Student: The target is a bacterial MaoC-like domain-containing protein: MKLDLKQLVMYAGASQDFNEIHYNFDVAKKAGFSRPIVHGMLTMALCIKEALKNLNAKPQDIKKVKARFINPILLEEDINFEIKEESPDKKIVIVICKKENGETATECKVELK

The starting antibody Fv, numbered sequentially along each chain, is: VH: DVQLKQSGPGLVQPSQSLSITCTVSGFSLTEYAVHWVRQSPGKGLEWLGVIWSDGSTNYNAAFISRLTISKDNSKSQVFFKMNSLQANDTGIYYCGRERYFGAISYWGQGTSVTVSS VL: DIQMTQTTSSLSASLGDRVTISCRASQDIDNYLNWYQQKPDGTVKLLIYYAKYLQSGVPSRFSGSGSGTDYSLTISNLEQEDIATYFCQQDDESPETFGGGTKLEIK

In silico complex, binder last:
């Protein structure tokens, strides 16, 4: 999947995270990126959605979520989600967001009640 | 097959530095964190620190002034360096691969370190 | 720091026995509790993670239980290869901390 500029601007509004690195090309370039980067919390939300789909669960079933933000995701960069681990009782899932170049962008652990 | 193989000296003189190389196989250092733990007669097992996939580190506060953990992802090597060793630093030093968010799932064979006066 | 206490420092049992090793945390650690086996030669293996899940390749005679501050490792049908020292460890808060160990001997 890819995230476009409209989605990043809309997420900035929804989250109240207006760090311009997420939607201003000049700010991103000064920080050393070729284009704006995706909010870590947006990537985490996408990992949670994938985990809930895999567990056939609803948001209210969540006990705890942990995330590690490993590498930034560029605007329009192709990403995919991979279920790396699932506990035998299906109460814990590890979801990895991967960049097209094979790097891990985000690791996410979702625990159910 | 996941393996962690440790090298480094077994005998160290007081105030010298300890250097251990942990060479890993069967996994990528860009995917898994590596921890360092030691076992000493006086304090049992002590967690020393971790290096995460992105190369960032967290150290046990008791060791932060003299401990450096680094890595080379392309060589599959993690480097442990501790300065100013004293007799109470004698023990067995381990590297270990973390699970995702958790326990140390695979351990190196250990490096026995003796600090003699 | 979270203190981990294993009040039994050594334990002697017969082959085929069921043994239970206890571990107590100084505060609720929400099942972030792991069990390790250290063989006499110094080899260390993960047995149980997150209080109750069996690590891949570990025999099913090992099991973990507990919650909050009180946790246990159970070994059913004790075998000769189970001669080792067993450590609990919390990974709820940094620094991660270990119990003092319980040395298991077979008569």
């Amino acid at each position: 999947m890819k995230l476009d500029l409209k989605q990043l601007v809309m997420y900035a509004g929804a989250s109240q995270d207006f760090n311009e690195i997420h939607y201003n090309f000049d700010v991103a370039k000064k920080a050393g990126f070729s284009r704006p980067i995706v909010h870590g919390m947006l990537t985490m939300a996408l990992c949670i959605k994938e985990a809930l789909k895999n567990l056939n669960a609803k948001p209210q079933d969540i006990k705890k979520v942990k995330a590690r933000f490993i590498n930034p995701i560029l605007l329009e960069e192709d990403i995919n989600f991979e279920i790396k681990e699932e506990s035998p009782d299906k109460k814990i899932v590890i979801v990895i967001c991967k960049k097209e170049n094979g790097e891990t962008a985000t690791e996410c652990k979702v625990e159910l009640k | 097959d996941v393996q962690l193989k440790q090298s480094g000296p077994g005998l160290v003189q007081p105030s010298q530095s300890l250097s251990i190389t942990c060479t890993v196989s069967g996994f990528s250092l860009t995917e898994y964190a590596v921890h360092w733990v030691r076992q000493s007669p006086g304090k049992g097992l002590e967690w020393l620190g971790v290096i995460w996939s992105d190369g960032s580190t967290n150290y046990n506060a008791a060791f932060i002034s003299r401990l450096t953990i680094s890595k080379d992802n392309s060589k599959s090597q993690v480097f442990f360096k501790m300065n100013s060793l004293q007799a109470n630093d004698t023990g067995i030093y381990y590297c270990g691969r973390e699970r995702y968010f958790g326990a140390i799932s695979y351990w190196g064979q250990g490096t026995s370190v003796t600090v003699s006066s | 720091d979270i203190q981990m206490t294993q009040t039994t420092s050594s334990l002697s049992a017969s082959l085929g026995d069921r043994v239970t090793i206890s571990c107590r945390a100084s505060q609720d650690i929400d099942n972030y509790l792991n069990w390790y086996q250290q063989k006499p030669d110094g080899t260390v293996k993960l047995l149980i993670y997150y209080a109750k899940y069996l690590q891949s390749g570990v025999p099913s005679r090992f099991s973990g239980s507990g919650s909050g501050t009180d946790y246990s490792l159970t070994i059913s049908n004790l075998e000769q290869e189970d001669i080792a020292t067993y450590f609990c460890q919390q990974d709820d808060e940094s620094p991660e901390t270990f119990g003092g160990g319980t040395k298991l001997e077979i008569k």

All structures and binding effects here are predicted by computation, not measured in a laboratory.

Student: The first step is heavy W52G + light Y53D + light E93D. Light Tyr53 lies against the target's Ser87, Pro88, Asp89 and Ile92, hydrogen-bonding to Asp89. Heavy Trp52 grazes target Arg68, and light Glu93 has no stable contact. What happens?

Tutor: Predicted affinity decreases sharply, and no reliable pose emerges. Light Asp53 would put a negative charge beside target Asp89, a plausible cause, though losing heavy Trp52 may matter too. The starting design remains our template.

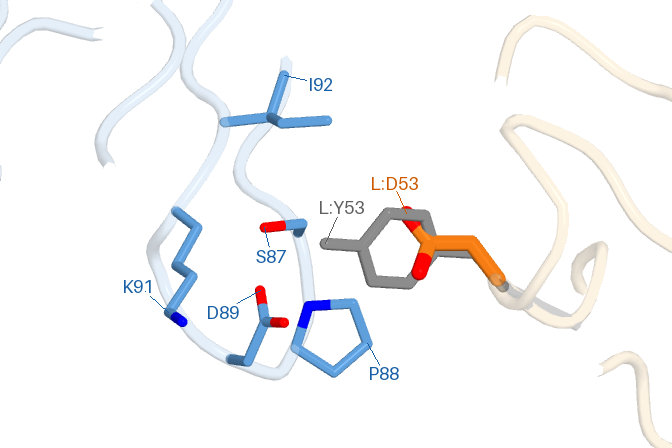
Light Y53D, overlaid on the template's pose near target Pro88, Asp89 and Ile92, with the old side chain gray, the new one orange and target residues blue. Only one of the repeated predictions is pictured each time, with dashes for its possible hydrogen bonds; a bond that most other predictions lack is treated as absent in the text.

Student: What about heavy T30R + heavy Y100N + light Y49Q? Heavy Tyr100, in CDR-H3, rests on target Lys84, Ile94, Ile96 and Glu107. Heavy Thr30 brushes target Thr104, and light Tyr49 has no consistent partner.

Tutor: Together they are predicted to impair binding severely, leaving the pose uncertain. Small, polar asparagine probably cannot cover the target's isoleucines as a ring does.

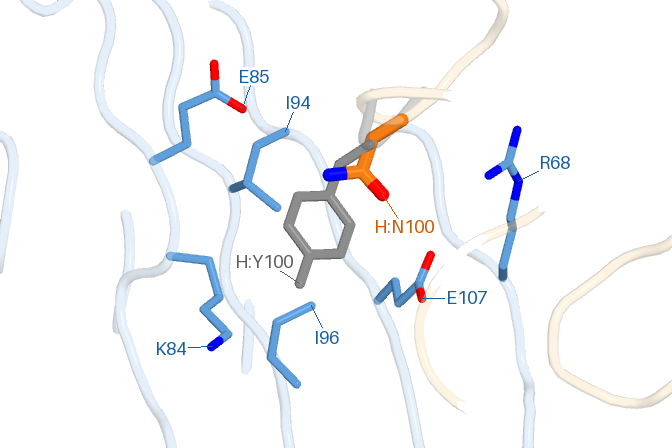
Heavy Y100N, overlaid on the template's pose near target Lys84, Ile94 and Ile96.

Student: And heavy R99N + heavy Y100E + light S94G? Besides the heavy Tyr100 patch, this involves heavy Arg99's salt bridge to target Glu85. Light Ser94 has no regular contact.

Tutor: The modelled interface deteriorates greatly, with no dependable placement. The salt bridge loses its positive partner, and glutamate would face isoleucines and target Glu107, both likely costs.

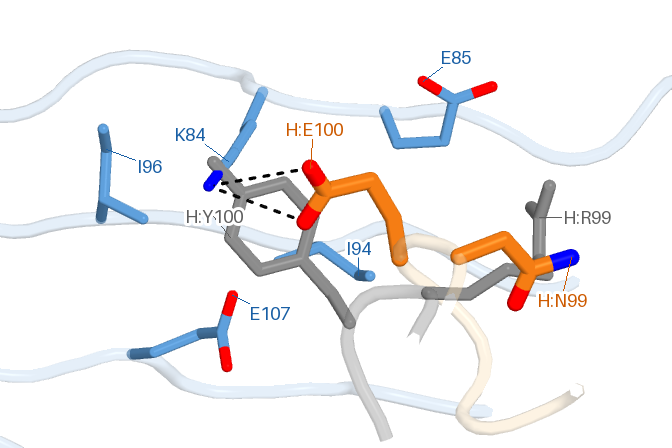
Heavy Y100E + R99N, with target Glu85, Ile94, Ile96 and Glu107.

Student: Next is light D30E + light Y50W + light Y53I. Light Asp30 pairs with target Lys63 and Lys64. Light Tyr50 touches target Ile92 and hydrogen-bonds to Glu111, while light Tyr53 sits against the Ser87–Asp89 loop.

Tutor: This variant is less likely to bind, by the model, and its pose is unresolved. Both tyrosine hydroxyls disappear, so hydrophobic bulk alone may not suit this partly acidic surface.

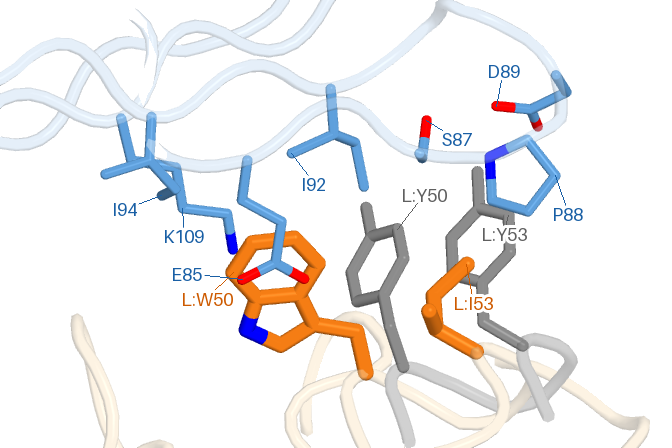
Light Y50W + Y53I, with target Pro88, Asp89 and Ile92.

Student: What does heavy D54N do alone? Heavy Asp54, in CDR-H2, only skims target Phe69 and Ile70.

Tutor: Predicted affinity increases greatly, and this becomes the template. Heavy Asn54 settles against target Ile70 and hydrogen-bonds to its backbone. An amide can donate a hydrogen bond where a carboxylate cannot, and is probably easier to bury beside isoleucine.

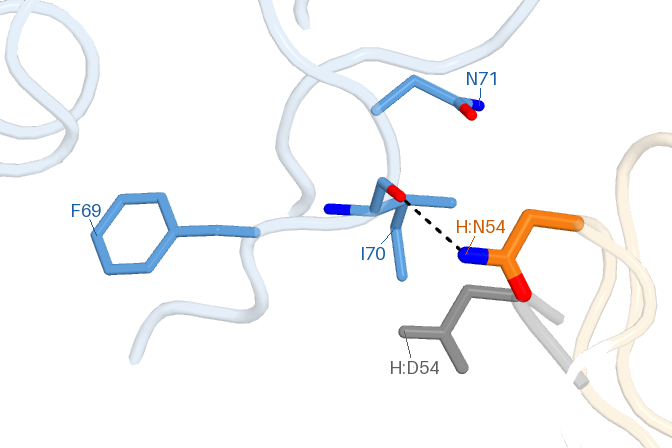
Heavy D54N, with target Phe69, Ile70 and Asn71.

Student: And heavy F101L? Heavy Phe101 lies across target Lys66, Ala67, Arg68, Ile94, Glu107, Cys108 and Lys109.

Tutor: Predicted affinity is essentially unchanged, so the template stays. Heavy Leu101 keeps target Arg68 and Glu107 through Lys109, while heavy Glu98 ends up near the like-charged target Glu107. An aromatic ring appears dispensable here.

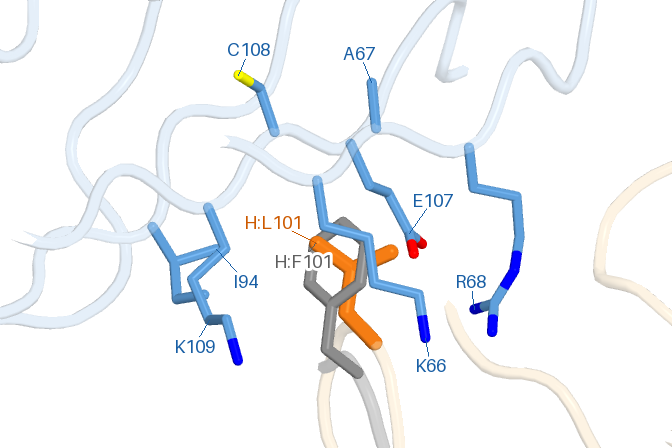
Heavy F101L, with target Arg68, Glu107, Cys108 and Lys109.

Student: Now heavy Y100D + heavy G102K + light Y50N. Heavy Tyr100 covers target Ile94 and Ile96, heavy Gly102 just reaches target Arg68, and light Tyr50 meets target Ile92 and Glu111.

Tutor: By the model, this is far less likely to bind, and no convincing pose is found. Both rings give way to short polar groups, and the lysine might repel target Arg68. Any of these could be responsible.

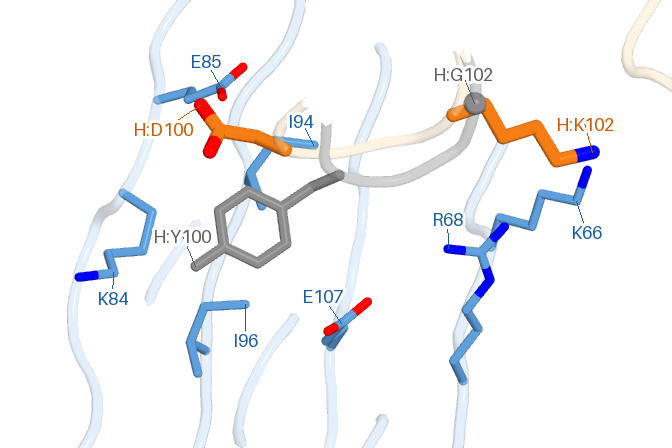
Heavy Y100D + G102K, overlaid on the template's pose near target Arg68, Ile94 and Ile96.

Student: How about heavy E31D + heavy W52D + light Y53S? In this template, heavy Glu31 brushes target Lys84, Lys98 and Glu107, heavy Trp52 leans on target Arg68, and light Tyr53 holds the Asp89 loop.

Tutor: The set is predicted to impair binding heavily, with no trustworthy pose. Aspartate could in principle pair with target Arg68, but neither it nor serine offers the broad surface of a ring, which may matter more.

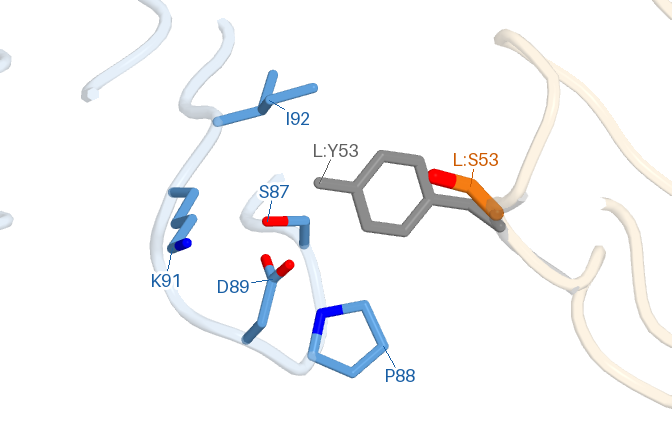
Light Y53S, overlaid on the template's pose near target Pro88, Asp89 and Ile92.

Student: Then heavy W52Y + R99G + Y100W? The old residues meet target Arg68, Glu85 and the Ile94–Ile96 patch, respectively.

Tutor: Predicted affinity decreases steeply, and the placement is uncertain. Keeping both rings aromatic does not suffice. Their shapes may fit poorly, or glycine may remove the salt bridge and loosen CDR-H3.

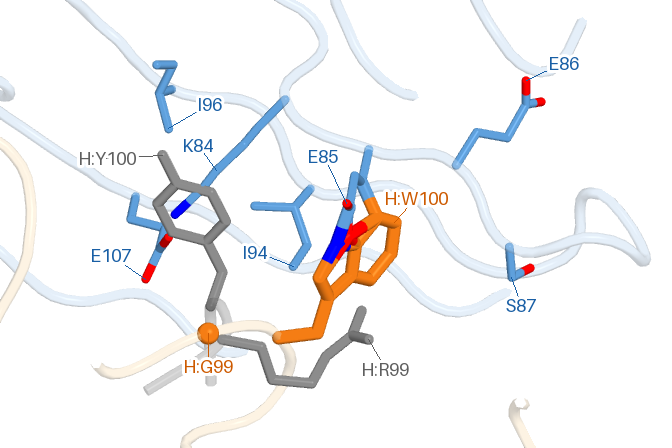
Heavy Y100W + R99G, with target Glu85, Ile94 and Ile96.

Student: What of heavy E31D + heavy F101Y + light Y32S? Heavy Glu31 lightly touches target Lys84, Lys98 and Glu107, heavy Phe101 spans the strands around target Ala67 and Cys108, and light Tyr32 rests on target Lys66.

Tutor: The modelled interface deteriorates. Yet heavy Asp31 forms a salt bridge with target Lys98, and heavy Tyr101 hydrogen-bonds to the backbone of target Lys66, Arg68 and Glu107. Light Ser32 loses contact. That loss, or the cost of burying a hydroxyl, may outweigh the new bonds.

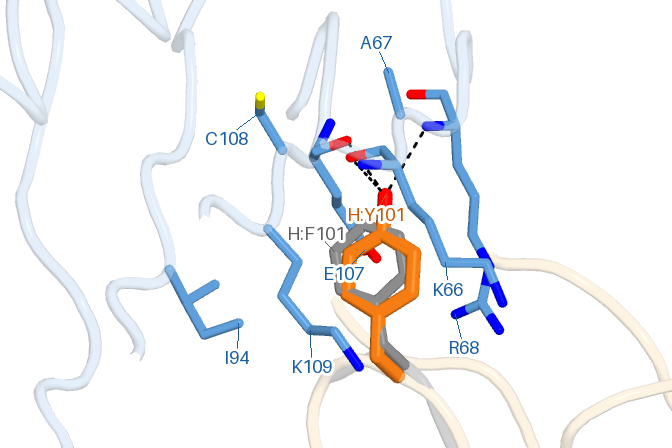
Heavy F101Y, with target Lys66, Arg68 and Glu107.

Student: Next comes heavy S105D + light Y32E + light E96W. Of the old residues, only light Tyr32 has a steady partner, target Lys66.

Tutor: These substitutions are predicted to improve binding, giving a new template. Light Glu32 forms salt bridges with target Lys64, Lys66 and Lys109, and light Tyr50 gains a hydrogen bond to Lys64. Matching this positive cluster is the likeliest reason, although heavy Asp105 and light Trp96, still without stable contacts, could act indirectly.

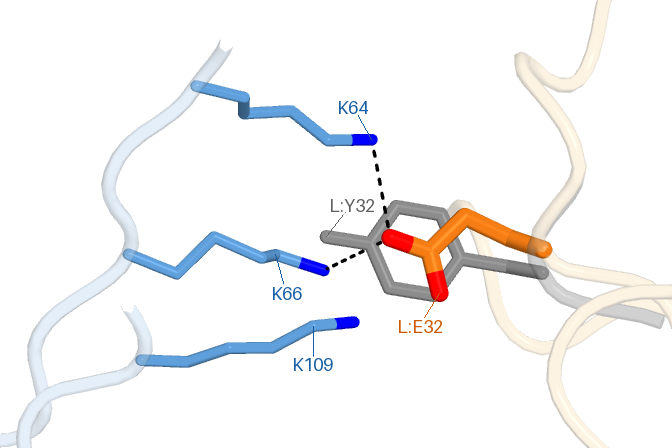
Light Y32E, with target Lys64, Lys66 and Lys109.

Student: Suppose we take heavy N54D + heavy D105S + light E32Y. Heavy Asn54 bonds to target Ile70, light Glu32 engages the lysine cluster, and heavy Asp105 has no lasting contact.

Tutor: The modelled interface deteriorates markedly. Heavy Asp54 hardly reaches target Ile70, light Tyr32 merely rests on target Lys66, and light Tyr50 loses its bond to Lys64. Heavy Tyr100 gains contact with target Glu85, but the lost polar bonds presumably count for more.

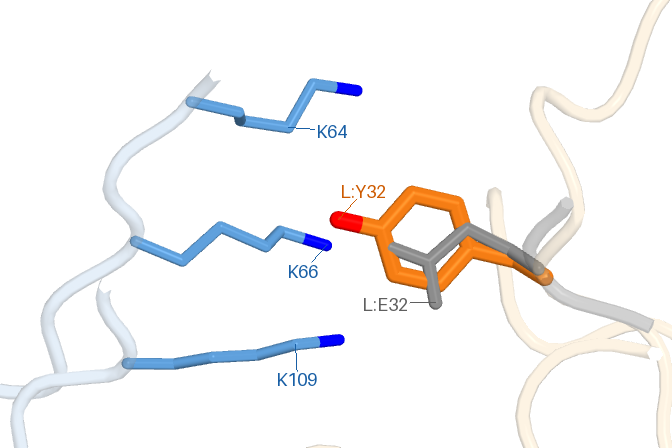
Light E32Y, with target Lys64, Lys66 and Lys109.

Student: And heavy S56G alone? Heavy Ser56, in CDR-H2, has no stable contact with the target.

Tutor: The modelled interface holds steady, and we keep the template. Glycine finds no partner either, so this side chain seems to contribute little.

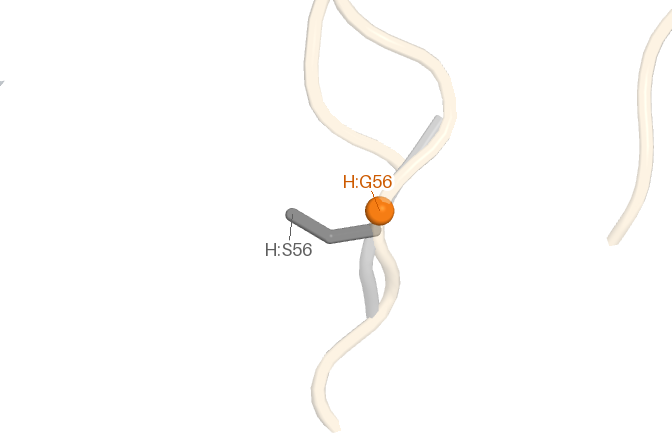
Heavy S56G, with no target residue close enough to draw.

Student: What about heavy F101L + light D30E + light E32Y? Heavy Phe101 spans the target's strands, light Asp30 pairs with target Lys63 and Lys64, and light Glu32 with Lys64, Lys66 and Lys109.

Tutor: Predicted affinity decreases. Heavy Leu101 covers less of the strands. Light Glu30 bonds to target Lys64 but loses Lys63, and light Tyr32 touches target Lys66 and Lys109 without salt bridges. Since leucine alone was neutral earlier, weaker charge pairing is the likelier cause.

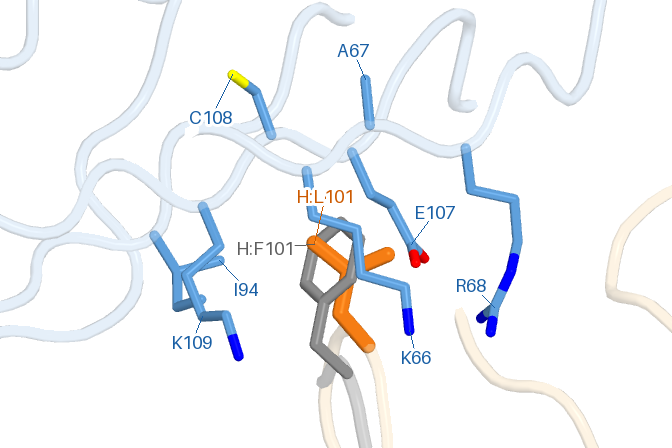
Heavy F101L, with target Lys66, Arg68, Cys108 and Lys109.

Student: Now heavy N54D + R99N + Y100E, where the old residues engage target Ile70, Glu85 and the Ile94–Ile96 patch.

Tutor: The model makes this much less likely to bind and cannot settle on a pose. It reverses a favorable substitution and repeats a pair from an earlier large loss, so several anchors probably go at once.

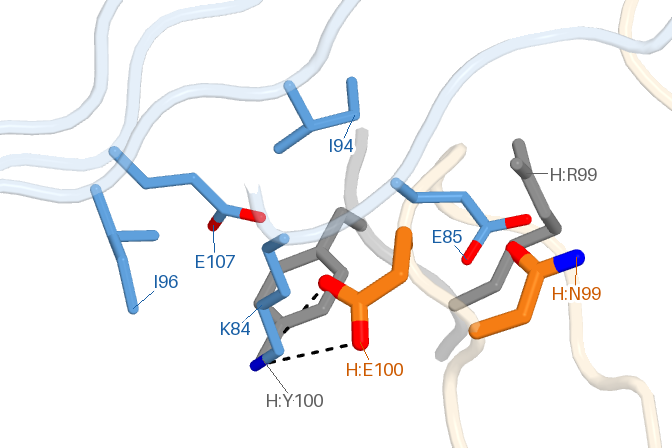
Heavy Y100E + R99N, with target Lys84, Glu85, Ile94 and Ile96.

Student: How does heavy S53L + heavy F101D + light Y49H fare? Heavy Ser53 grazes target Ile70, heavy Phe101 lies across the strands, and light Tyr49 grazes target Glu85.

Tutor: It is predicted to impair binding. Heavy Leu53 reaches target Ile70 and Thr104, light His49 still grazes Glu85, and light Asp30 gains a backbone hydrogen bond with target Lys64. But heavy Asp101 keeps only target Lys109, as a salt bridge, while heavy Glu31 loses a bridge to target Lys84 and heavy Tyr100 leaves Glu107. Charge pairing apparently cannot replace broad packing here.

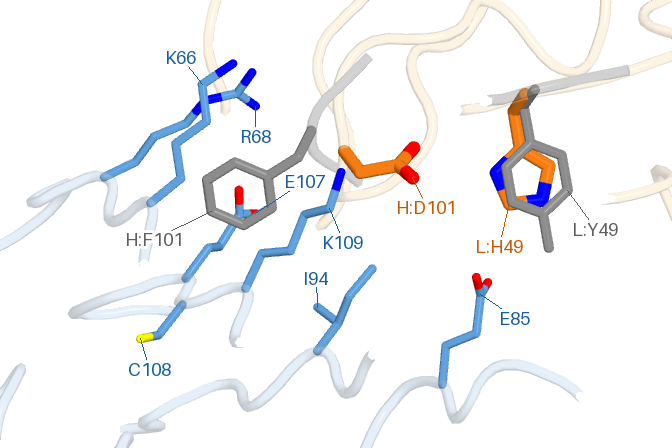
Heavy F101D + light Y49H, with target Glu85, Cys108 and Lys109.

Student: And heavy R99N + heavy F101S + light Y53D? The old residues meet target Glu85, the strands around Cys108, and the Asp89 loop, respectively.

Tutor: Predicted affinity decreases drastically, with no credible pose. Losing a salt bridge, shrinking a hydrophobic anchor and placing an acid near target Asp89 could each contribute.

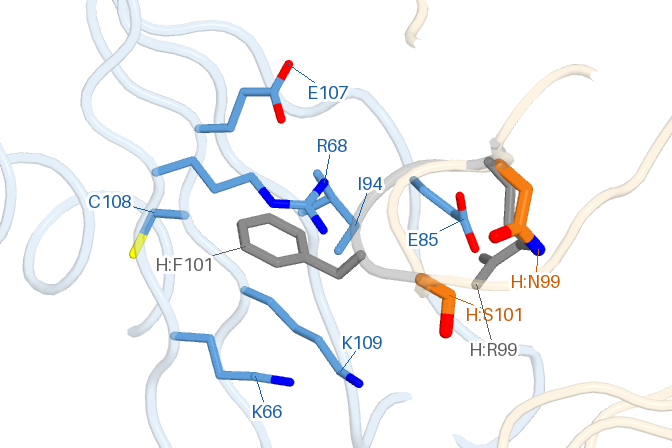
Heavy F101S + R99N, overlaid on the template's pose near target Glu85, Cys108 and Lys109.

Student: What about heavy A33H + S56G + F101L? Heavy Ala33 and Ser56 have no regular contacts, and heavy Phe101 spans target Lys66 to Arg68, Ile94, and Glu107 to Lys109.

Tutor: The modelled interface improves, and this becomes the template. Heavy His33 touches target Ile70 and hydrogen-bonds to Glu107, while heavy Gly56 stays clear. Heavy Leu101 keeps the old contacts except Ile94 and adds a backbone hydrogen bond with target Lys66. Target Lys64 engages light Asp30 more closely but loses its bond to light Tyr50. Target Glu107 loses heavy Tyr100 and has heavy Glu98 nearby. The other substitutions were each neutral alone, so histidine probably drives the gain, though it is never tested separately.

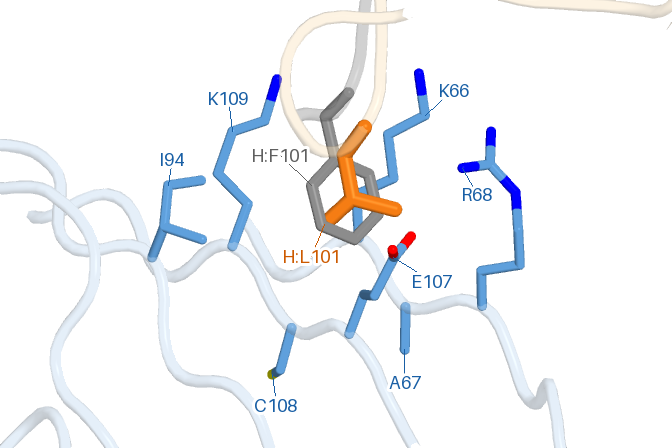
Heavy F101L, with target Lys66, Arg68, Glu107 and Lys109.

Student: Which design comes out best overall?

Tutor: That one, with a confidently modelled interface and much higher predicted affinity than the start. It carries heavy A33H + D54N + S56G + F101L + S105D and light Y32E + E96W: VH: DVQLKQSGPGLVQPSQSLSITCTVSGFSLTEYHVHWVRQSPGKGLEWLGVIWSNGGTNYNAAFISRLTISKDNSKSQVFFKMNSLQANDTGIYYCGRERYLGAIDYWGQGTSVTVSS VL: DIQMTQTTSSLSASLGDRVTISCRASQDIDNELNWYQQKPDGTVKLLIYYAKYLQSGVPSRFSGSGSGTDYSLTISNLEQEDIATYFCQQDDESPWTFGGGTKLEIK

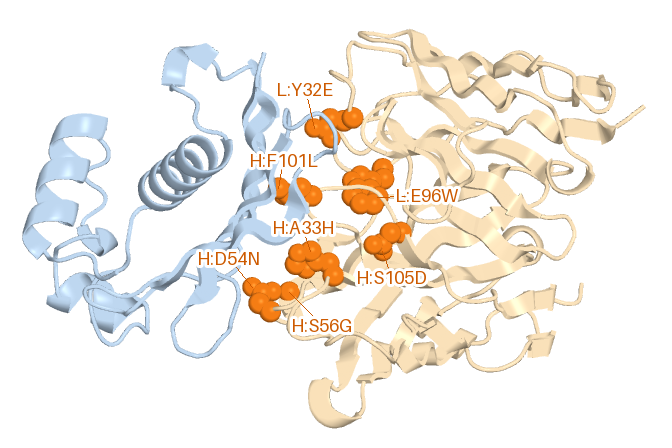
The final complex, with the target pale blue, the binder pale orange and side chains that differ from the start as orange spheres.

Student: So what does this target want from a binder?

Tutor: The predictions favor a hydrophobic center with well-matched polar groups around it. Heavy Tyr100 covers target Ile94 and Ile96, and heavy position 101 takes leucine or phenylalanine across the strands. Near target Ile70, they favor neutral hydrogen-bond donors: heavy Asn54, the clearest single gain, and probably heavy His33, which reaches Glu107.

The target's Lys64, Lys66 and Lys109 suit acids, supplied by light Asp30, Glu32 and Asp91. Light Tyr50 and Tyr53 combine packing with hydrogen bonds to target Glu111 and Asp89, and heavy Trp52 rests on target Arg68. Salt bridges join heavy Glu31, Glu98 and Arg99 to target Lys84, Arg68 and Glu85, respectively, and light Lys52 to target Asp89.

The predictions discourage aspartate at heavy 54, small polar or acidic residues at heavy 100 and 101, and giving up the acid at light 32. Every variant replacing heavy Trp52, Arg99 or Tyr100, or light Tyr50 or Tyr53, also fares worse in the model, though always alongside other substitutions, so their individual importance remains an inference.